# Side-chain chemistry at a minibinder interface with RecR

The site considered here on recombination protein RecR from *Cytophaga hutchinsonii* mixes methionine, proline and phenylalanine with charged side chains and polar loop backbone. A binder must cover the nonpolar groups while replacing the hydrogen bonds that nearby polar groups would otherwise make with water.

Target sequence: MNFPSKLLEDAVLEISKLPGIGKKTALRLVLHLLKKESKESESLANALLNARENIRYCKKCHTISDHELCAICTSNKRDKRVVCIVEDIRDVLAIENTNQYFGVYHVIGGVISPMERIGPDQLNINSLIERVITDTEIKEIILGLSPTMEGDTTAFFITKKLKSYPIKISTIARGIPFGGELEYMDEVTLGRSIATRTLFETKED

Starting binder sequence: GDEDEAAYRKIYYERMEEFWDSLGLTDDQKEVFRQLLDINQRFKRTPFDDMSEADRRRLLDLYRAVRDIGRQ

Folding the sequences together gives this model.
């Protein structure tokens, strides 16, 4: 509770503001940094500041980007006819790490959660609909949402909003941890789920 | 405890049903979502490939039902 130094206290308190980090963990991290050369702390601080000031969100898919459009959306190696819908930027990284998916993404930024008062308008769903309207190249939407009530409700909402467009809608085939985010699935299981997605779709889509 | 968890779950379902009602879902359609939640909780630690054929088929039928509701 009482720290022997205001400098130590301020550093610990600032780090402890991060989700999942209590004061005990924050103290351990700060003491670690204090044992290292000051250049390591400066490098960390500069990386955080530079990211906060200069990182953008892709205008097309909303993933993190150094530029107005991300490297995935601008790549000529990507199949731009296929858009994978994910909740979170971390899901993009998880799917990319499989090396099994070569389409593009749309990050909606969460799920519909009436309990938390999060409706569709607070998510990047309207921009998805506008993207489908303006980019007639899009032929398939893959729903990569969590297998939770909120994720399934969000998938239903998106399907309903896109029903009048000539677009195939499929889902990722699952090995499902409860409440699981795609980032926690093992790479082989996730890659196979993406590769086999059409088997779950072809009877109804 | 268990009573607090039950009270939270009741509010959770009430708010979800209010949203579904705003979209015009029938009671039978809402039941599809409830059944999907139940099966996903039963198998929260079980990979899809490790589920029985019957359970896998049930899960896929429920997801198909959700898509069919959305396409109406």
């Amino acid at each position: 509770m009482n720290f022997p130094s205001k400098l130590l206290e301020d550093a610990v308190l600032e780090i402890s503001k991060l989700p999942g980090i209590g004061k005990k963990t924050a103290l351990r991290l700060v003491l670690h940094l204090l044992k290292k050369e000051s250049k390591e702390s400066e490098s960390l601080a500069n990386a955080l500041l530079n990211a906060r000031e200069n990182i953008r969100y892709c205008k097309k898919c909303h993933t993190i980007s150094d530029h107005e459009l991300c490297a995935i959306c601008t790549s000529n190696k990507r199949d731009k006819r296929v858009v994978c819908i994910v909740e979170d930027i971390r899901d993009v990284l998880a799917i990319e790490n499989t090396n099994q998916y070569f389409g593009v993404y749309h990050v909606i930024g969460g799920v519909i959660s009436p309990m938390e008062r999060i409706g569709p308008d607070q998510l990047n769903i309207n921009s998805l609909i506008e993207r489908v309207i303006t980019d007639t190249e899009i032929k398939e939407i893959i729903l990569g949402l969590s297998p939770t009530m909120e994720g399934d409700t969000t998938a239903f909402f998106i399907t309903k909003k896109l029903k009048s467009y000539p677009i195939k809608i499929s889902t990722i085939a699952r090995g499902i941890p409860f409440g699981g985010e795609l980032e926690y699935m093992d790479e082989v299981t996730l890659g196979r789920s993406i590769a086999t997605r059409t088997l779950f779709e072809t009877k109804e889509d | 405890g268990d009573e607090d968890e039950a009270a939270y779950r009741k509010i959770y379902y009430e708010r979800m049903e209010e949203f579904w009602d705003s979209l015009g879902l029938t009671d039978d359609q809402k039941e599809v979502f409830r059944q999907l939640l139940d099966i996903n909780q039963r198998f929260k630690r079980t990979p899809f490939d490790d589920m029985s054929e019957a359970d896998r088929r049930r899960l896929l039928d429920l997801y198909r039902a959700v898509r069919d509701i959305g396409r109406q």

All structures and binding effects below are computed, and experiments might show something different. Each candidate is built on and compared with the baseline, the best design up to that point. Mutations are all in the three-helix, 72-residue binder, and residues numbered above 100 belong to RecR.

## The helices and their connecting loops

Q41E, in helix 2, is predicted to be neutral. Binder Gln41 has no consistent partner, and glutamate only grazes target Phe178, so the added charge probably lies too far toward the rim to matter. The starting design remains the baseline.

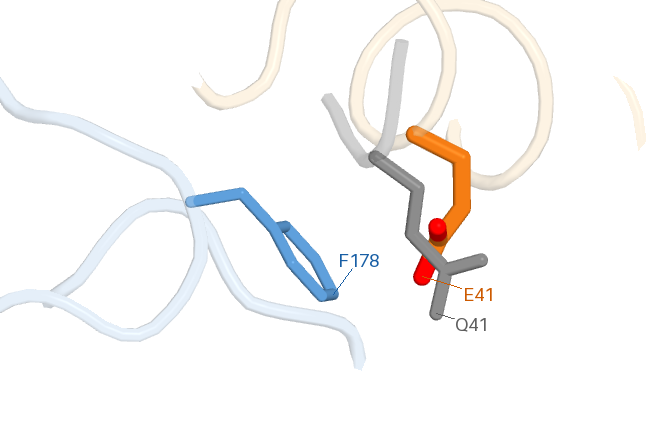
Q41E beside target Phe178, with the old side chain in gray, the new one in orange and the target in blue. Only one of the repeated predictions is pictured each time, with dashes for its possible hydrogen bonds; the discussion ignores those that don't recur across predictions.

W20F+R67L leaves computed binding about the same and is not retained. In the baseline, Trp20 of helix 1 rests against Met149 and hydrogen-bonds to Thr153, while Arg67 of helix 3 forms a salt bridge with Asp205. Neither replacement can make those polar interactions, which suggests they are dispensable, although the candidate's position on the target is uncertain.

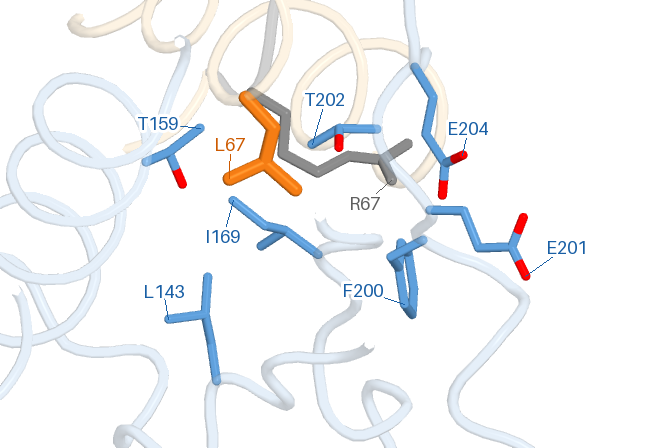
R67L with target residues including Leu143, Thr159, Ile169 and Phe200.

L25H+F48A underperforms in silico. Both mutations alter nonpolar contacts from binder loops: Leu25 lies against Phe156, and Phe48 against Arg174 and Phe200. Histidine adds polarity and alanine removes a ring, so either could reduce burial, but no reliable pose is available to show this.

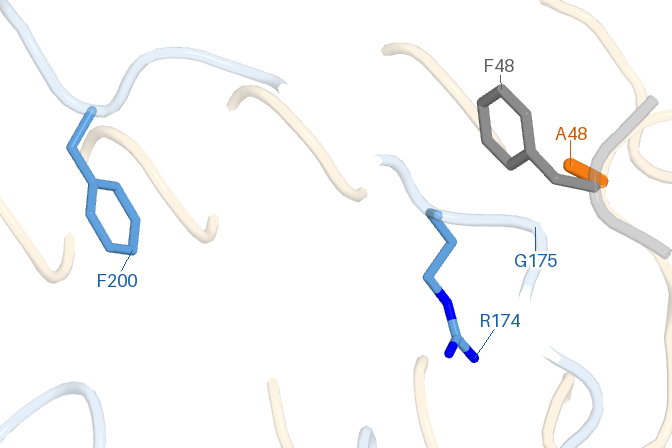
F48A beside target Arg174, Gly175 and Phe200.

With F48H+V66N, computed binding goes down. Histidine puts a more polar ring at the loop position facing Arg174 and Phe200, and asparagine puts an amide where Val66 of helix 3 meets Phe156. Loss of nonpolar surface is a plausible cause, though the pose is uncertain and the two effects cannot be separated.

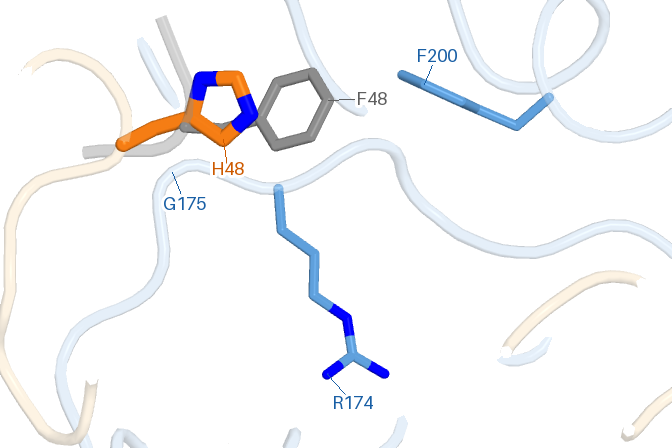
F48H, with the variant superposed on the earlier design's pose, beside target Arg174, Gly175 and Phe200.

G70L is predicted to be deleterious. Near the end of helix 3, binder Gly70 approaches closely enough for a backbone-to-backbone hydrogen bond with Lys160. There may be no room for leucine, an inference from the baseline because the candidate cannot be placed reliably.

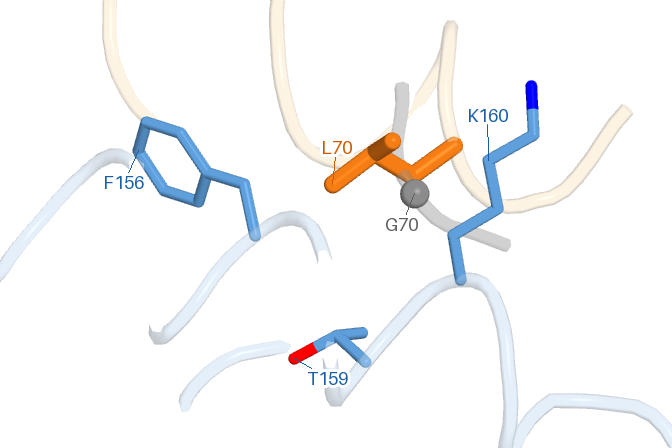
G70L beside target Phe156, Thr159 and Lys160.

## The surface around target Met149 and Phe156

N40Y outperforms the starting design in silico by a wide margin and becomes the baseline. Asn40, in helix 2, offers only a hydrogen bond to the backbone of Pro147. Tyrosine instead lies against Pro147, Thr148, Met149, Asp152 and Phe178, and hydrogen-bonds to Asp152. A broad ring with a polar tip appears well suited to this mixed surface. The gain comes even though binder Trp20 loses its contacts with Met149 and Thr153.

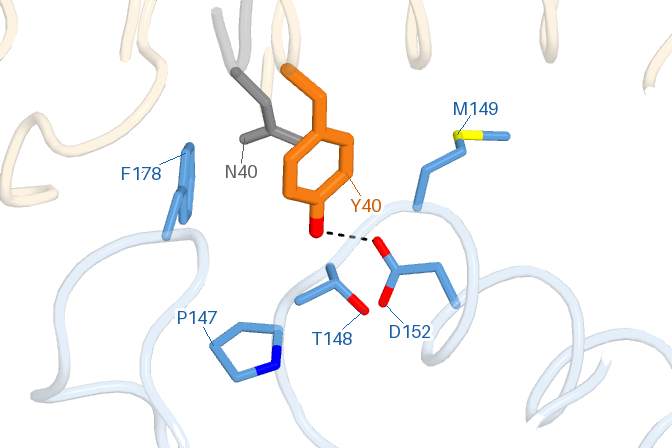
N40Y, with the earlier binder superposed on the variant's pose, among target Pro147, Thr148, Met149, Asp152 and Phe178.

L23Y is computed to be strongly unfavorable. Leu23, in helix 1, nestles against the rings of Phe156 and Phe157. Tyrosine may be too bulky for that space, or may bury its hydroxyl without a partner; the uncertain pose leaves both possibilities open.

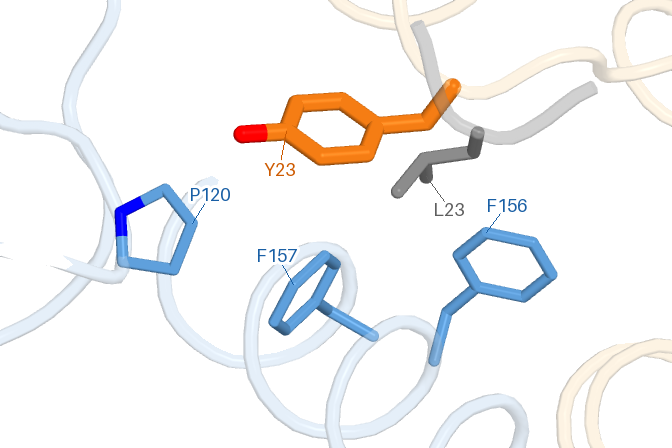
L23Y beside target Pro120, Phe156 and Phe157.

Computed binding falls with L37W+R71I. In helix 2, tryptophan meets Met149 as leucine does, gaining no new partner for its bulk. In helix 3, Arg71's salt bridge with Glu201 gives way to isoleucine's faint contact with Thr159 and Lys163. Binder Met16 also loses Met149, and Leu60 loses Phe200, so either the missing charge or disturbed packing could be responsible.

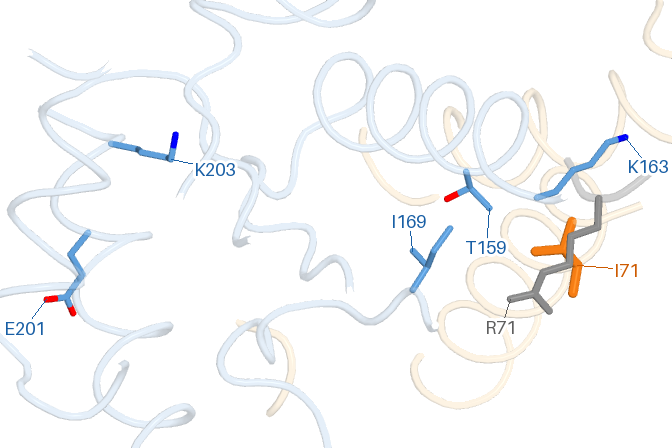
R71I with target residues including Thr159, Lys163 and Glu201.

## Helix 3 and its surroundings

I39L+R64L is predicted to be beneficial, and both mutations join N40Y in the baseline. Their own contacts explain little: position 39 in helix 2 gives up a slight touch on Phe178, and Leu64 in helix 3 only brushes Phe200, where arginine has no consistent partner. The benefit may be indirect, since binder Leu36 now meets Asp152, while Tyr63 rests on Ala155 and hydrogen-bonds to Thr171. Neither mutation can be credited alone.

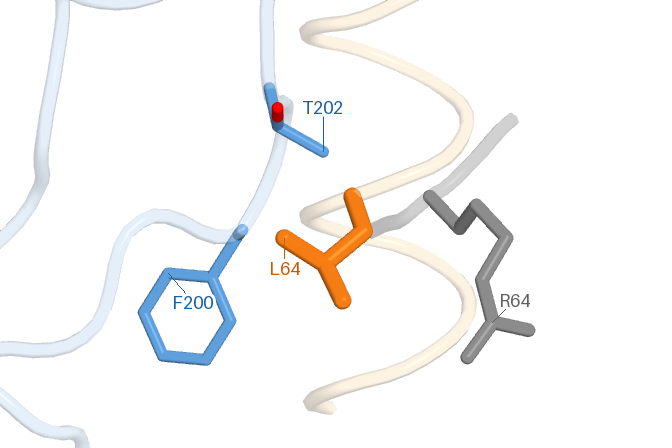
R64L beside target Phe200 and Thr202.

R67Y+I69Y underperforms severely in silico. In this baseline, Arg67 lies along Thr159 and hydrogen-bonds to Thr171, while Ile69 sits on Phe156. Tyr67 instead contacts Ala155, Phe156 and Phe200, and Tyr69 scarcely reaches Phe156. Binder Tyr40 also loses its bond to the Thr148 backbone. The new aromatic contacts apparently fail to make up for what the pair disrupts.

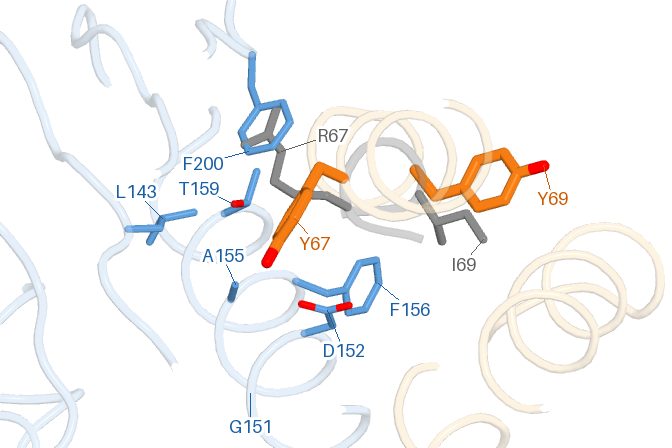
R67Y+I69Y with target residues including Ala155, Phe156, Thr159 and Phe200.

L64Q is computed to be neutral, so leucine stays. Glutamine skims Phe200 just as leucine does, suggesting that this position need not be hydrophobic. Binder Arg67 loses its contacts with Thr159 and Thr171 without an evident penalty, so these may not be essential.

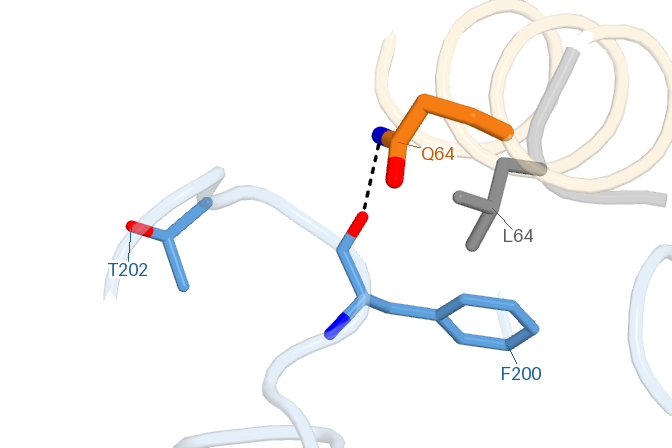
L64Q beside target Phe200 and Thr202.

## The target loops and the binder's ends

Y40I sends computed binding sharply down. Baseline Tyr40 combines ring packing with hydrogen bonds to Asp152, Arg174 and the backbone of Pro147 and Thr148. Isoleucine's short, branched side chain cannot form these bonds. Hydrophobicity alone therefore seems insufficient, although this candidate has no dependable pose.

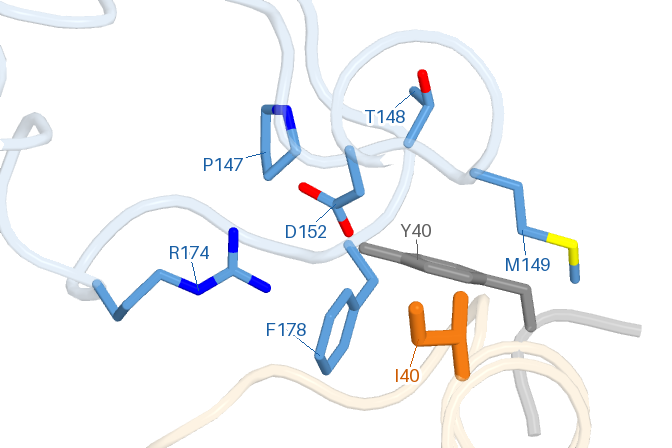
Y40I among target Pro147, Thr148, Met149, Asp152, Arg174 and Phe178.

Y8V+Q72Y is predicted to be highly deleterious. Tyr8, in helix 1, covers Met115, which the smaller valine hardly reaches. At the binder's C-terminus, a glancing contact with Lys163 becomes a hydrogen bond from the Tyr72 backbone. Uncovering Met115 is a plausible cost, but binder Tyr63 also loses Ala155 and Thr171, and neither mutation is tested alone.

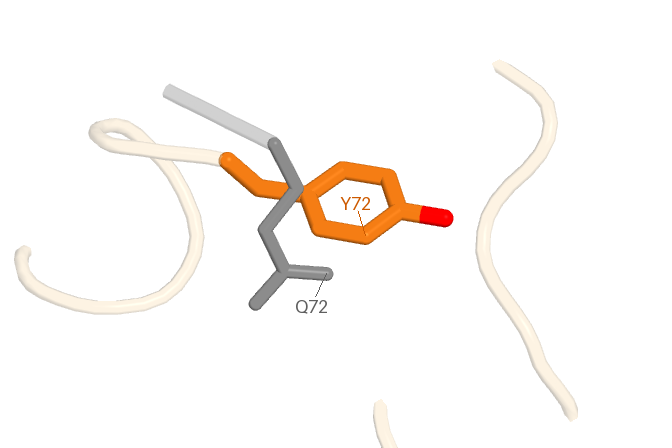
Q72Y, with no target residue near enough to be drawn.

Y40H is computed to be unfavorable. Histidine keeps a hydrogen bond to Asp152 and lies against Thr148, Met149 and Phe178, but lacks tyrosine's bonds to Arg174 and the loop backbone. The penalty is milder than for isoleucine, consistent with a smaller polar ring doing part of tyrosine's job.

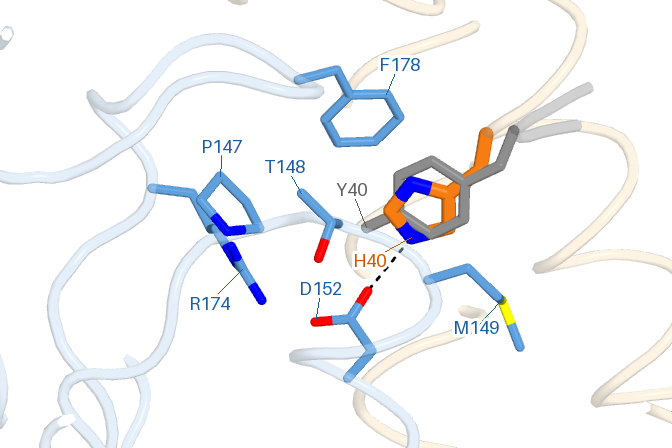
Y40H among target Pro147, Thr148, Met149, Asp152, Arg174 and Phe178.

## The target helix bearing Phe156 and Lys160

L25F greatly underperforms the baseline in silico. Leu25 now only brushes Phe156, whereas phenylalanine presses against Thr153, Phe156 and Lys160. The binder shifts, however, and in helix 1 Arg15 loses its bond to the Met115 backbone, Met16 leaves Met149 and Phe19 leaves Pro120. The larger ring seems to gain local contact at the expense of the overall fit.

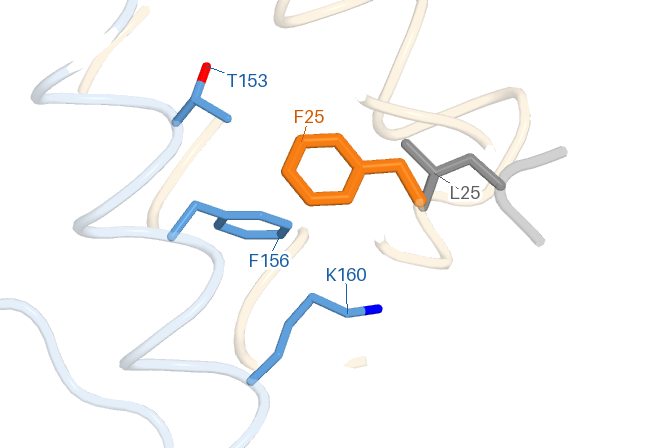
L25F beside target Thr153, Phe156 and Lys160.

For G70D, computed binding drops steeply. Baseline Gly70 lightly touches Phe156, Thr159, Lys160 and Lys163. Aspartate might in principle pair with a lysine, but no reliable pose supports this. Since leucine is also disfavored, limited room is the simplest explanation, perhaps compounded by the cost of burying a charge.

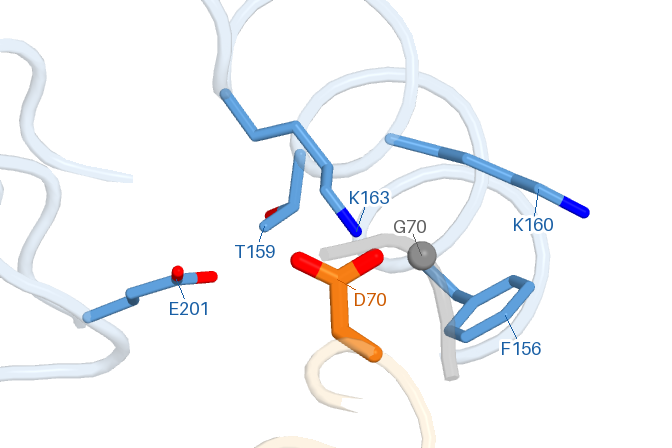
G70D beside target Phe156, Thr159, Lys160, Lys163 and Glu201.

## The complete interface

The best design overall carries I39L+N40Y+R64L. It far outperforms the starting design in silico, and its interface is predicted with confidence.

Final binder sequence: GDEDEAAYRKIYYERMEEFWDSLGLTDDQKEVFRQLLDLYQRFKRTPFDDMSEADRRRLLDLYLAVRDIGRQ

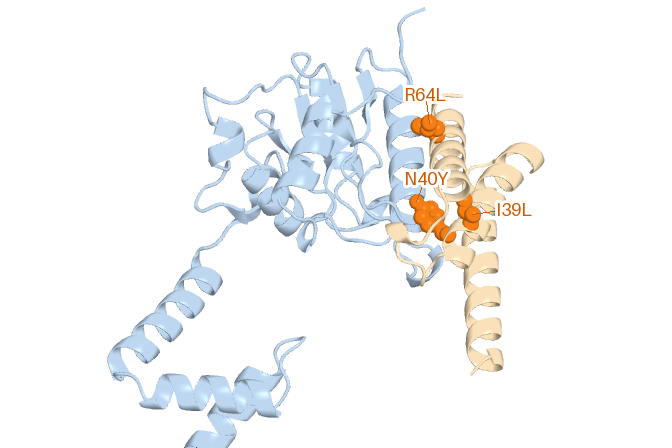
The final complex, with RecR in pale blue, the binder in pale orange and side chains that differ from the start as orange spheres.

The predictions most clearly favor tyrosine at binder position 40, where it packs along target Pro147 to Met149 and hydrogen-bonds to the loop backbone, Asp152 and Arg174. They also favor moderately sized aliphatic residues near Phe156: leucine at 23 and 25 and, on the evidence of paired mutations only, Val66 and Ile69. Paired mutations likewise tentatively support Tyr8 on Met115 and Phe48, which in the final model meets Pro177 and Phe178. Binder Met16, Phe19 and Tyr63 also carry the modelled interface, though they are never varied.

Positions 41 and 64 appear to tolerate polar side chains. The changes to avoid, according to the predictions, are aromatic rings at 23 or 25, a smaller or purely nonpolar residue at 40, and a bulky or acidic side chain in place of Gly70.